Student: An arginine on one helix of the target meets both acidic and aromatic side chains of the starting binder. The target is a helix-turn-helix transcriptional regulator from the Terrabacteria group, and the binder is a 64-residue minibinder.

Target sequence: MDPDASHAAPPALAWSTANCQVARAMAVLGEKSTVVVLREVFNGVRRFDDVQRHSGVPRQVLSNRLALLVEHDVLRRVPYRPEHGRERHEYRLTQKGLDLYPVLAALADWGARYYADKEGPPVEISHRDCGAAVHATLTCEAGHRLDDPRAAAPRPGPGARPVDA

Starting binder: GVVLTPKAKEVLKKEGFETLEDFANVLEEFPDEFEDYFEEEAKKDPEYESIYKQFLAAMNEAKQ

Backbone model:
Amino acid sequence: MDPDASHAAPPALAWSTANCQVARAMAVLGEKSTVVVLREVFNGVRRFDDVQRHSGVPRQVLSNRLALLVEHDVLRRVPYRPEHGRERHEYRLTQKGLDLYPVLAALADWGARYYADKEGPPVEISHRDCGAAVHATLTCEAGHRLDDPRAAAPRPGPGARPVDA
Amino acid sequence: GVVLTPKAKEVLKKEGFETLEDFANVLEEFPDEFEDYFEEEAKKDPEYESIYKQFLAAMNEAKQ
Repeated sequence: MDPDASHAAPPALAWSTANCQVARAMAVLGEKSTVVVLREVFNGVRRFDDVQRHSGVPRQVLSNRLALLVEHDVLRRVPYRPEHGRERHEYRLTQKGLDLYPVLAALADWGARYYADKEGPPVEISHRDCGAAVHATLTCEAGHRLDDPRAAAPRPGPGARPVDA
Repeated sequence: GVVLTPKAKEVLKKEGFETLEDFANVLEEFPDEFEDYFEEEAKKDPEYESIYKQFLAAMNEAKQ
């Protein structure tokens, strides 16, 4: 072990970020309007016109974001037939989409802490069973809760590539 | 090809579309979503029914 590694160059400088998983996730999440649409669907808004009204974005933008989310299997476009109407569609989360909920919760926690109005954020997340507030936390595979983010450190993964190759 | 009235062109721009072809492709992918939109707008302005028919014709032509 190198107990004085805090003064050494970060190991991250030795590997490329060309195949970064975070950057690749941003191909799906990299537009604000995409995240806004996801937030609406997580809040239970499922119909195109309702999402449009809540988001206020032009329908072209909304169409492109929904098409992207369906293409990446984050949402499904699901048929629905009212008793006295023509077939309609609504947008529902897939399991891949549900796996984004911790990301949204962490973003909501950070946003509420630093960017909320004086009276607080407009939406809070509660546990359906007990009603207590839900927050994003970090845990390691050994089960330790990491309250200090400096306890987490990056290292090269199985896909790491040299920067000078 | 399909010729849009000035009002139909205005609706295209209002909704963020740059070309008729772009809108026709979106209408094909989201038919009931846009049918709902035009039905609600036609209650306020009946010309929206004609505009919707213009866009449907453009969609059908794009399939050829």

Tutor: That is the target's Arg59. The site also includes its Arg77, Arg86 and Arg88, and a nonpolar patch around its Phe48 and Leu66. All structures and outcomes here are predicted, not measured. Each mutant of the binder is compared with the reference, the best design so far.

Student: Could you say whether P31Q+Y37F is favourable? In binder helix 3, Pro31 grazes target Arg77 and Tyr37 rests against target Arg59.

Tutor: Yes, it is predicted to be highly favourable, and it becomes the reference. Both new residues keep those contacts. The binder's Glu29 backbone gains a hydrogen bond to target Arg77, though contacts with the target's Tyr91 and Arg59 backbone are lost. Packing against Arg59 apparently needs no hydroxyl, but neither mutation can be credited alone.

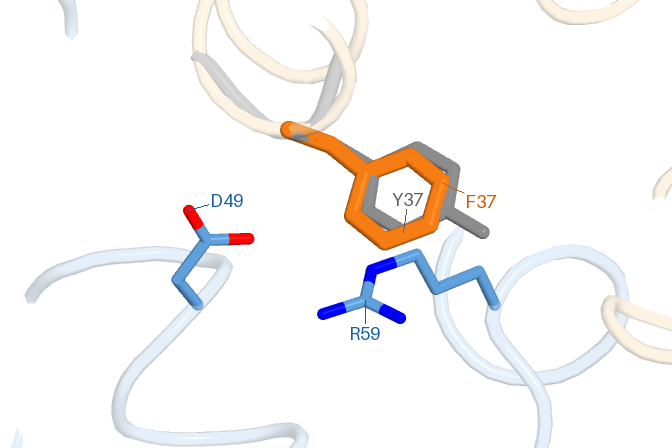
Y37F is shown with the old side chain gray, the new one orange, and target Asp49 and Arg59 blue. The close-ups each come from a single predicted structure, whose polar contacts are dashed; some don't hold up in repeat predictions, and the text doesn't count them.

Student: Would L20M+Q31L be a stronger or weaker candidate? Binder Leu20, in helix 2, has no lasting target contact, and Gln31 only brushes target Arg77.

Tutor: Weaker, the prediction suggests. Neither new residue holds a contact with the target, so the interface offers little explanation.

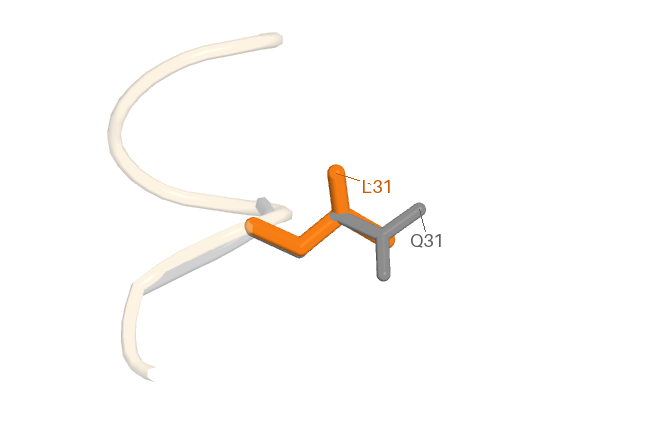
Q31L is shown with no target residue near enough to draw.

Student: Verdict on E15F+E35D? Binder Glu15, in helix 1, forms a salt bridge with target Arg59 and backbone hydrogen bonds with it and Gln60. Binder Glu35, in helix 3, packs and pairs with target Arg86.

Tutor: Detrimental, as modelled. Phe15 keeps the backbone bonds, and each new residue lies against its arginine, but both salt bridges disappear. Losing them may outweigh a new one between binder Glu39 and target Arg88.

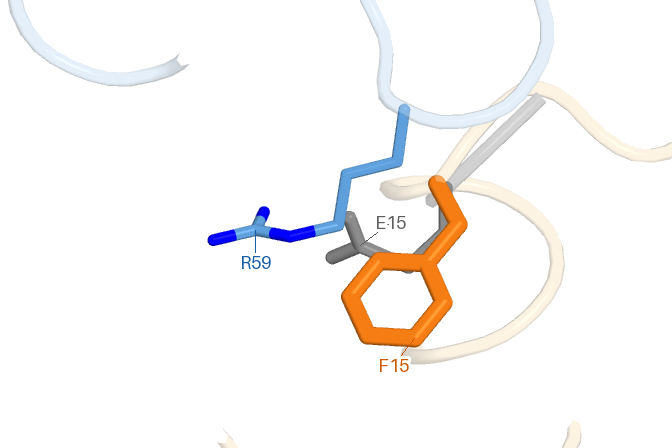
E15F is shown beside target Arg59.

Student: Is E33Q+F37W a favourable change? In binder helix 3, Glu33 touches the target's Phe48, pairs with its Arg77 and hydrogen-bonds to its Tyr91, while Phe37 lies on target Arg59.

Tutor: No, it is computed to be very unfavourable. Gln33 keeps the packing and hydrogen bond but loses the salt bridge, and Trp37 still meets Arg59. The missing charge, the bulkier ring or both could be responsible.

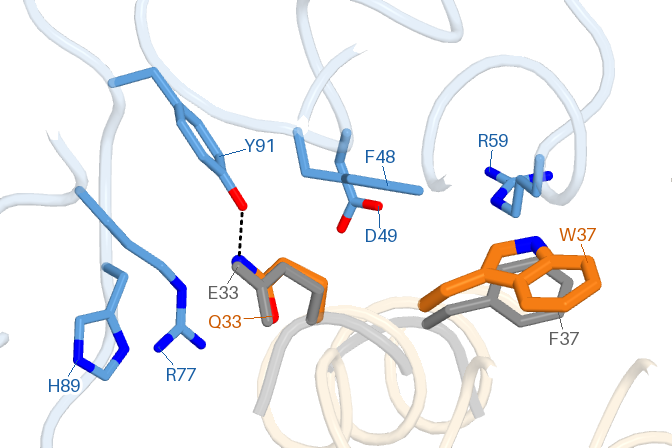
E33Q+F37W is shown with target residues including Phe48, Arg59, Arg77 and Tyr91.

Student: Would E15Q+S50E be stronger or weaker? Binder Glu15 pairs with target Arg59, while Ser50, in binder helix 4, has no steady partner on the target.

Tutor: Neither; the two seem about equivalent in the prediction, so the reference stays. Gln15 retains the backbone bonds, and it packs against and hydrogen-bonds to Arg59. A neutral polar contact can apparently stand in for this salt bridge.

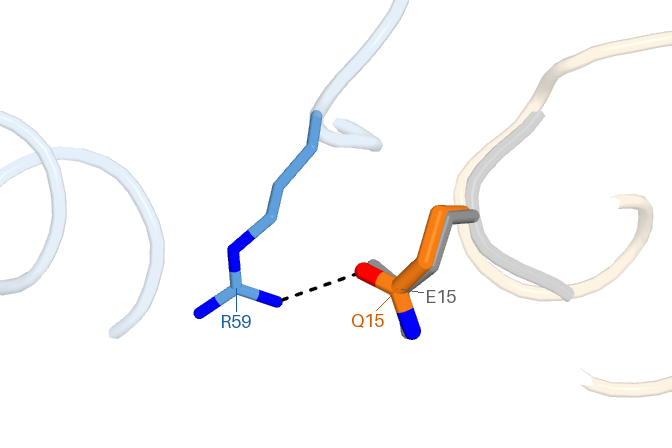
E15Q is shown beside target Arg59.

Student: Your verdict on E39P? Glu39, in binder helix 3, makes a salt bridge with target Arg86.

Tutor: Strongly detrimental, by prediction. The mutant cannot be placed reliably on the target. Proline removes the charge and lacks the backbone hydrogen a helix uses, so it may distort the helix carrying much of the interface.

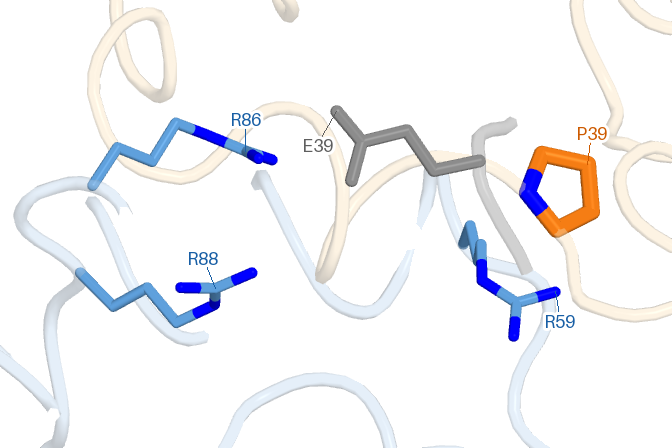
E39P is laid onto the reference's pose, with target Arg59, Arg86 and Arg88.

Student: Could G16Y be favourable? Gly16, in a binder loop, makes glancing contact with target Pro58 and Gln60.

Tutor: No, it is expected to be unfavourable. Tyr16 packs against Pro58, and the hydrogen bonding between binder Glu15 and the target's Arg59 backbone rearranges. Glycine may permit a turn that suits tyrosine poorly.

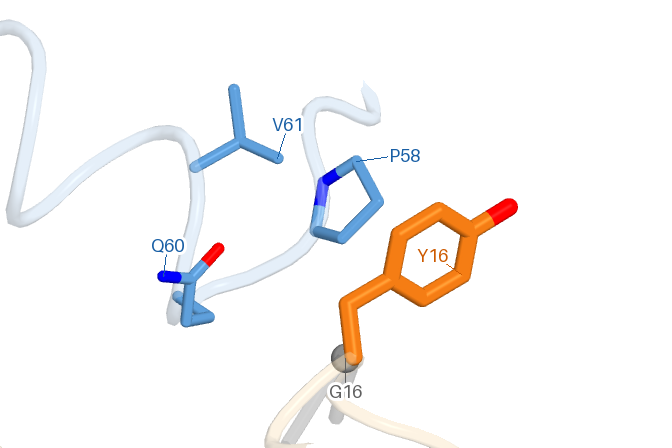
G16Y is shown with target Pro58, Gln60 and Val61.

Student: Is F17V+F30Y a stronger or weaker candidate? Both sit in binder loops, Phe17 against target Gln60 and Phe30 against target Phe48, Ser63, Leu66 and Ala67.

Tutor: Much weaker, as modelled. Val17 still touches Gln60. Tyr30 hydrogen-bonds to target Tyr91 but leaves Leu66 and Ala67, and target Arg77 loses its links to binder Glu29 and Asp32. The hydroxyl may unseat the ring from the nonpolar patch, although valine could also contribute.

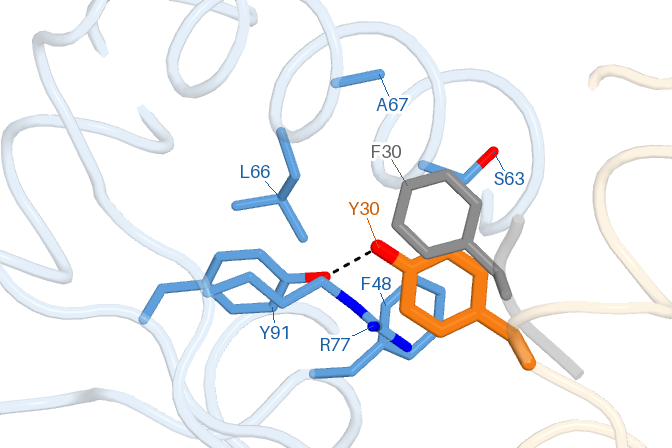
F30Y is shown with target Phe48, Ser63, Leu66, Ala67, Arg77 and Tyr91.

Student: Verdict on F17L, which replaces the binder ring lying against target Gln60?

Tutor: Predicted to be beneficial, and it becomes the reference. Leu17 still packs there. The binder's Asn25 backbone gains a hydrogen bond to Gln60, its Glu15 gains one to the target's Arg59 backbone, and its Phe30 reaches target Tyr91. Some contacts go, including binder Asp32's salt bridge with target Arg77. Leucine may let this region settle more comfortably than the rigid ring does.

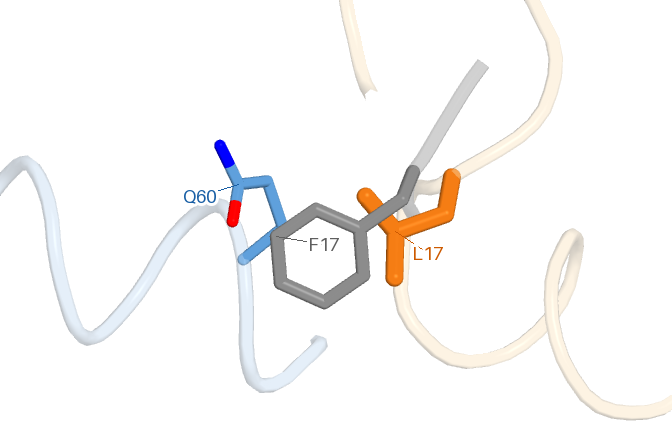
F17L is shown beside target Gln60.

Student: Could you say whether L27F+D32A is favourable? Binder loop residue Leu27 skims target Ser63, Asn64 and Ala67, and Asp32, in binder helix 3, now just grazes target Arg86.

Tutor: No, the prediction is very unfavourable. Phe27 finds no steady contact, while Ala32 packs against target Arg86 and Arg88. Other contacts appear, but the binder's Glu15, Asn25 and Glu29 lose hydrogen bonds involving backbone atoms, which suggests a shift to a poorer fit.

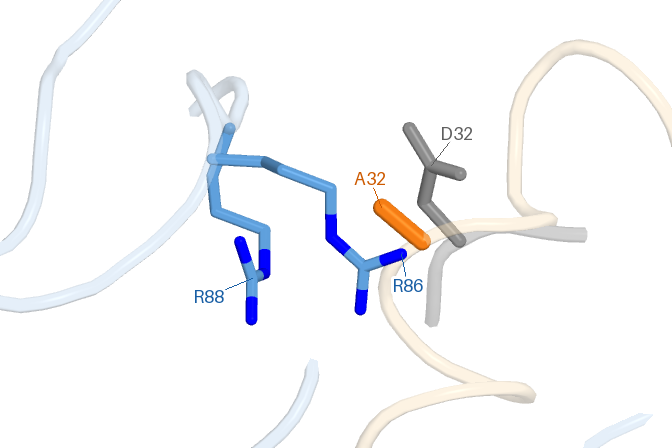
D32A is shown with target Arg86 and Arg88.

Student: Would N25D+L27Q be stronger or weaker? Asn25, in binder helix 2, bonds through its backbone to target Gln60, and Leu27 lightly touches the target around Asn64.

Tutor: Neither; it is computed to be roughly equivalent, and is not kept. Asp25 preserves the backbone bond, and Gln27 adds a hydrogen bond to Asn64. Such a bond may gain little because it replaces bonds to water.

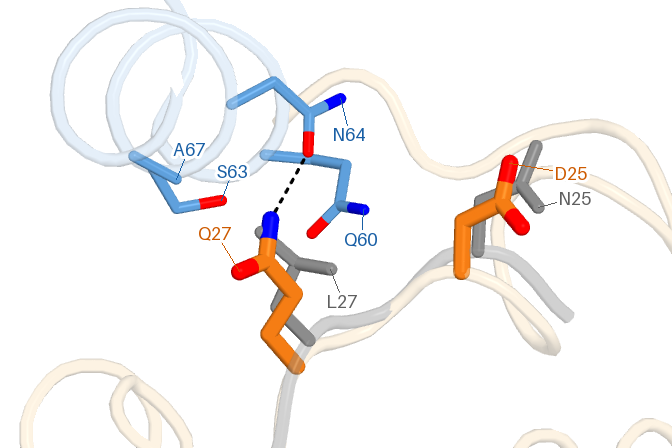
N25D+L27Q is shown with target Gln60, Ser63, Asn64 and Ala67.

Student: What is the verdict on D22L+N25D? In binder helix 2, Asp22 brushes target Gln60, the partner of Asn25's backbone.

Tutor: Severely detrimental in the prediction, with no dependable bound arrangement. Since N25D is tolerated alongside L27Q, suspicion falls on D22L, though it is not tested alone. Its faint original contact does not explain so large a drop.

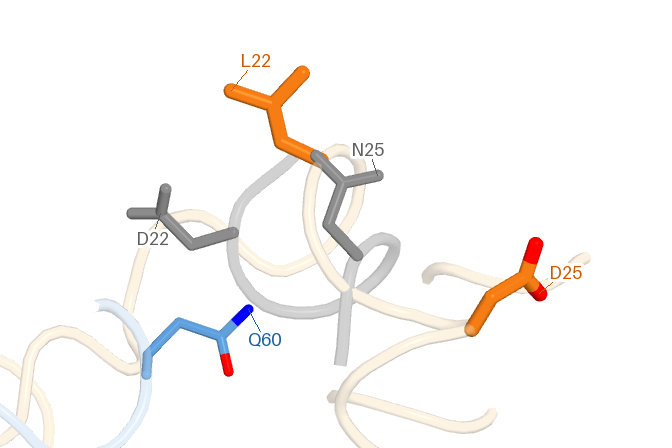
D22L+N25D is laid onto the reference's pose beside target Gln60.

Student: Is N25H+E29K favourable? Binder Asn25 and loop residue Glu29 use their backbones to bond to target Gln60 and Arg77, respectively.

Tutor: No, it is predicted to be highly unfavourable, and its placement is uncertain. Lysine reverses a charge near Arg77, so repulsion is plausible, but histidine's share cannot be separated.

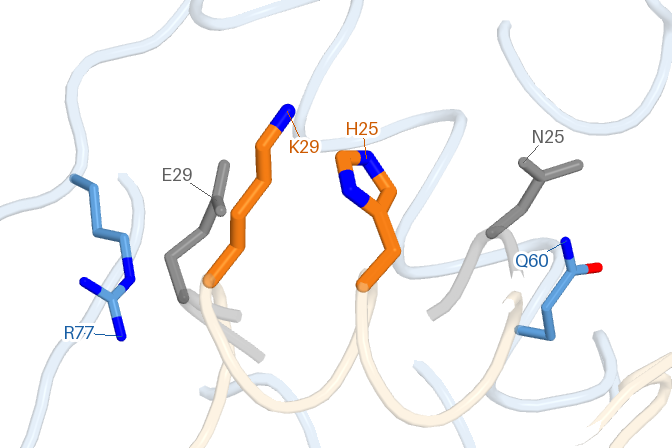
N25H+E29K is shown with target Gln60 and Arg77.

Student: Stronger or weaker with E15D+E35L? Binder Glu15 has packing, hydrogen bonds and a salt bridge with target Arg59, and binder Glu35 pairs with target Arg86.

Tutor: Far weaker, the model suggests. Asp15 keeps the salt bridge but loses the packing and backbone bonds with Arg59, while Leu35 touches Arg86 without pairing charges. Given glutamine's tolerance at position 15, reach may matter more than charge there, though the loss at 35 could also account for the result.

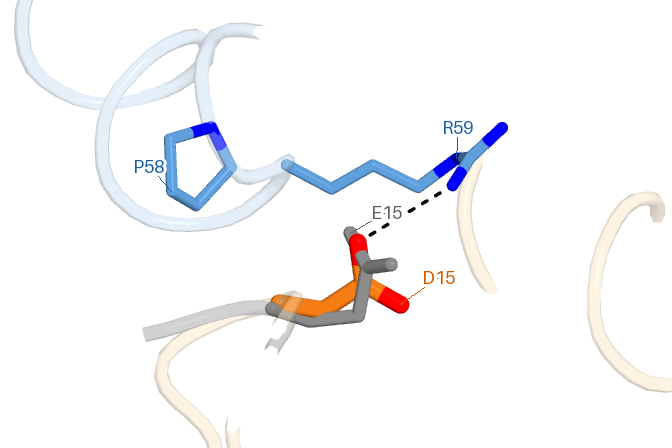
E15D is shown with target Pro58 and Arg59.

Student: Verdict on N25E+E29D, at the binder positions whose backbones bond to target Gln60 and Arg77?

Tutor: Strongly detrimental, as computed. No trustworthy pose emerges, so contacts cannot explain it. Position 29 stays acidic here, so charge reversal cannot be the whole story for this pair; side-chain length or local backbone shape may matter.

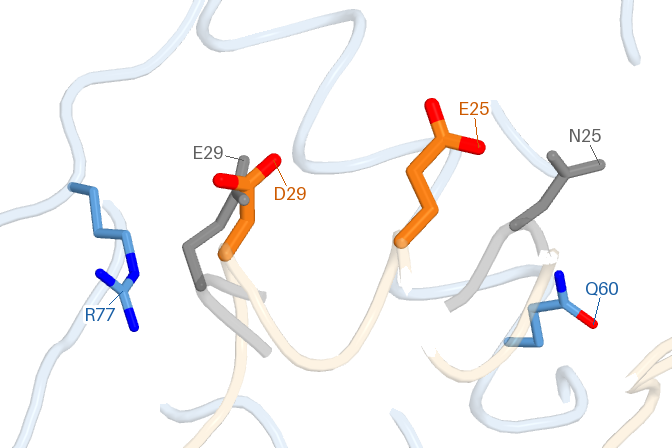
N25E+E29D is shown with target Gln60 and Arg77.

Student: Could you say whether D22N+E33R is favourable? Binder Asp22 grazes target Gln60, and binder Glu33 packs against the target's Phe48 and pairs with its Arg77.

Tutor: No, it is expected to be very unfavourable, and no reliable complex is found. Arginine would bring positive charge toward Arg77, a likely penalty, although D22N may contribute.

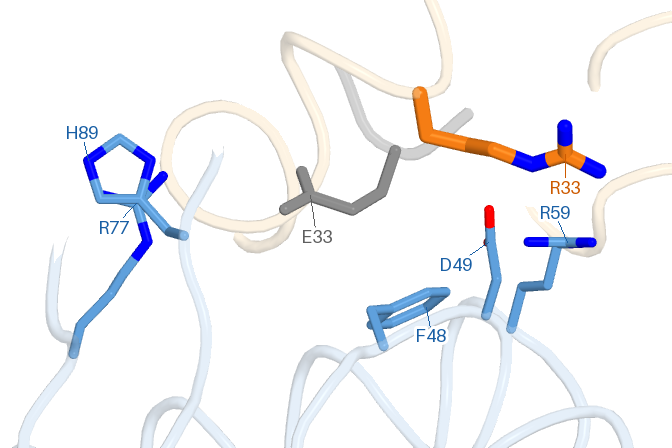
E33R is shown with target residues including Phe48, Arg59 and Arg77.

Student: Which design comes out best overall?

Tutor: The one carrying F17L+P31Q+Y37F, predicted to be far better than the start.

Final binder: GVVLTPKAKEVLKKEGLETLEDFANVLEEFQDEFEDFFEEEAKKDPEYESIYKQFLAAMNEAKQ

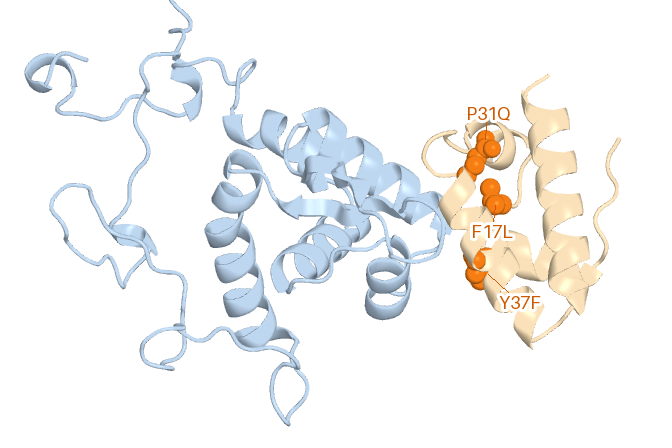
The final complex shows the target in pale blue, the binder in pale orange, and the side chains changed by F17L+P31Q+Y37F as orange spheres.

Student: What does this target want from a binder?

Tutor: The predictions favour aromatic packing bordered by acids. Binder Phe30 covers the target's Phe48, Ser63, Leu66 and Tyr91, while binder Phe34 and Phe37 lie against target Arg59. Binder Glu33 pairs with target Arg77, Glu35 with target Arg86, and Asp36 with target Arg86 and Arg88.

Beside target Arg59 and Gln60, they favour glutamate or glutamine at binder position 15, glycine at 16 and leucine at 17, the only gain traced to a single mutation. They also favour keeping the backbone hydrogen bonds of binder positions 25 and 29.

They disfavour proline at binder position 39 and tyrosine at 16. Less certainly, because those mutations come in pairs, they disfavour a hydroxyl on Phe30, a larger ring at 37, and replacing the acids at 22, 29, 32, 33 or 35, especially with a positive side chain facing the target's arginines.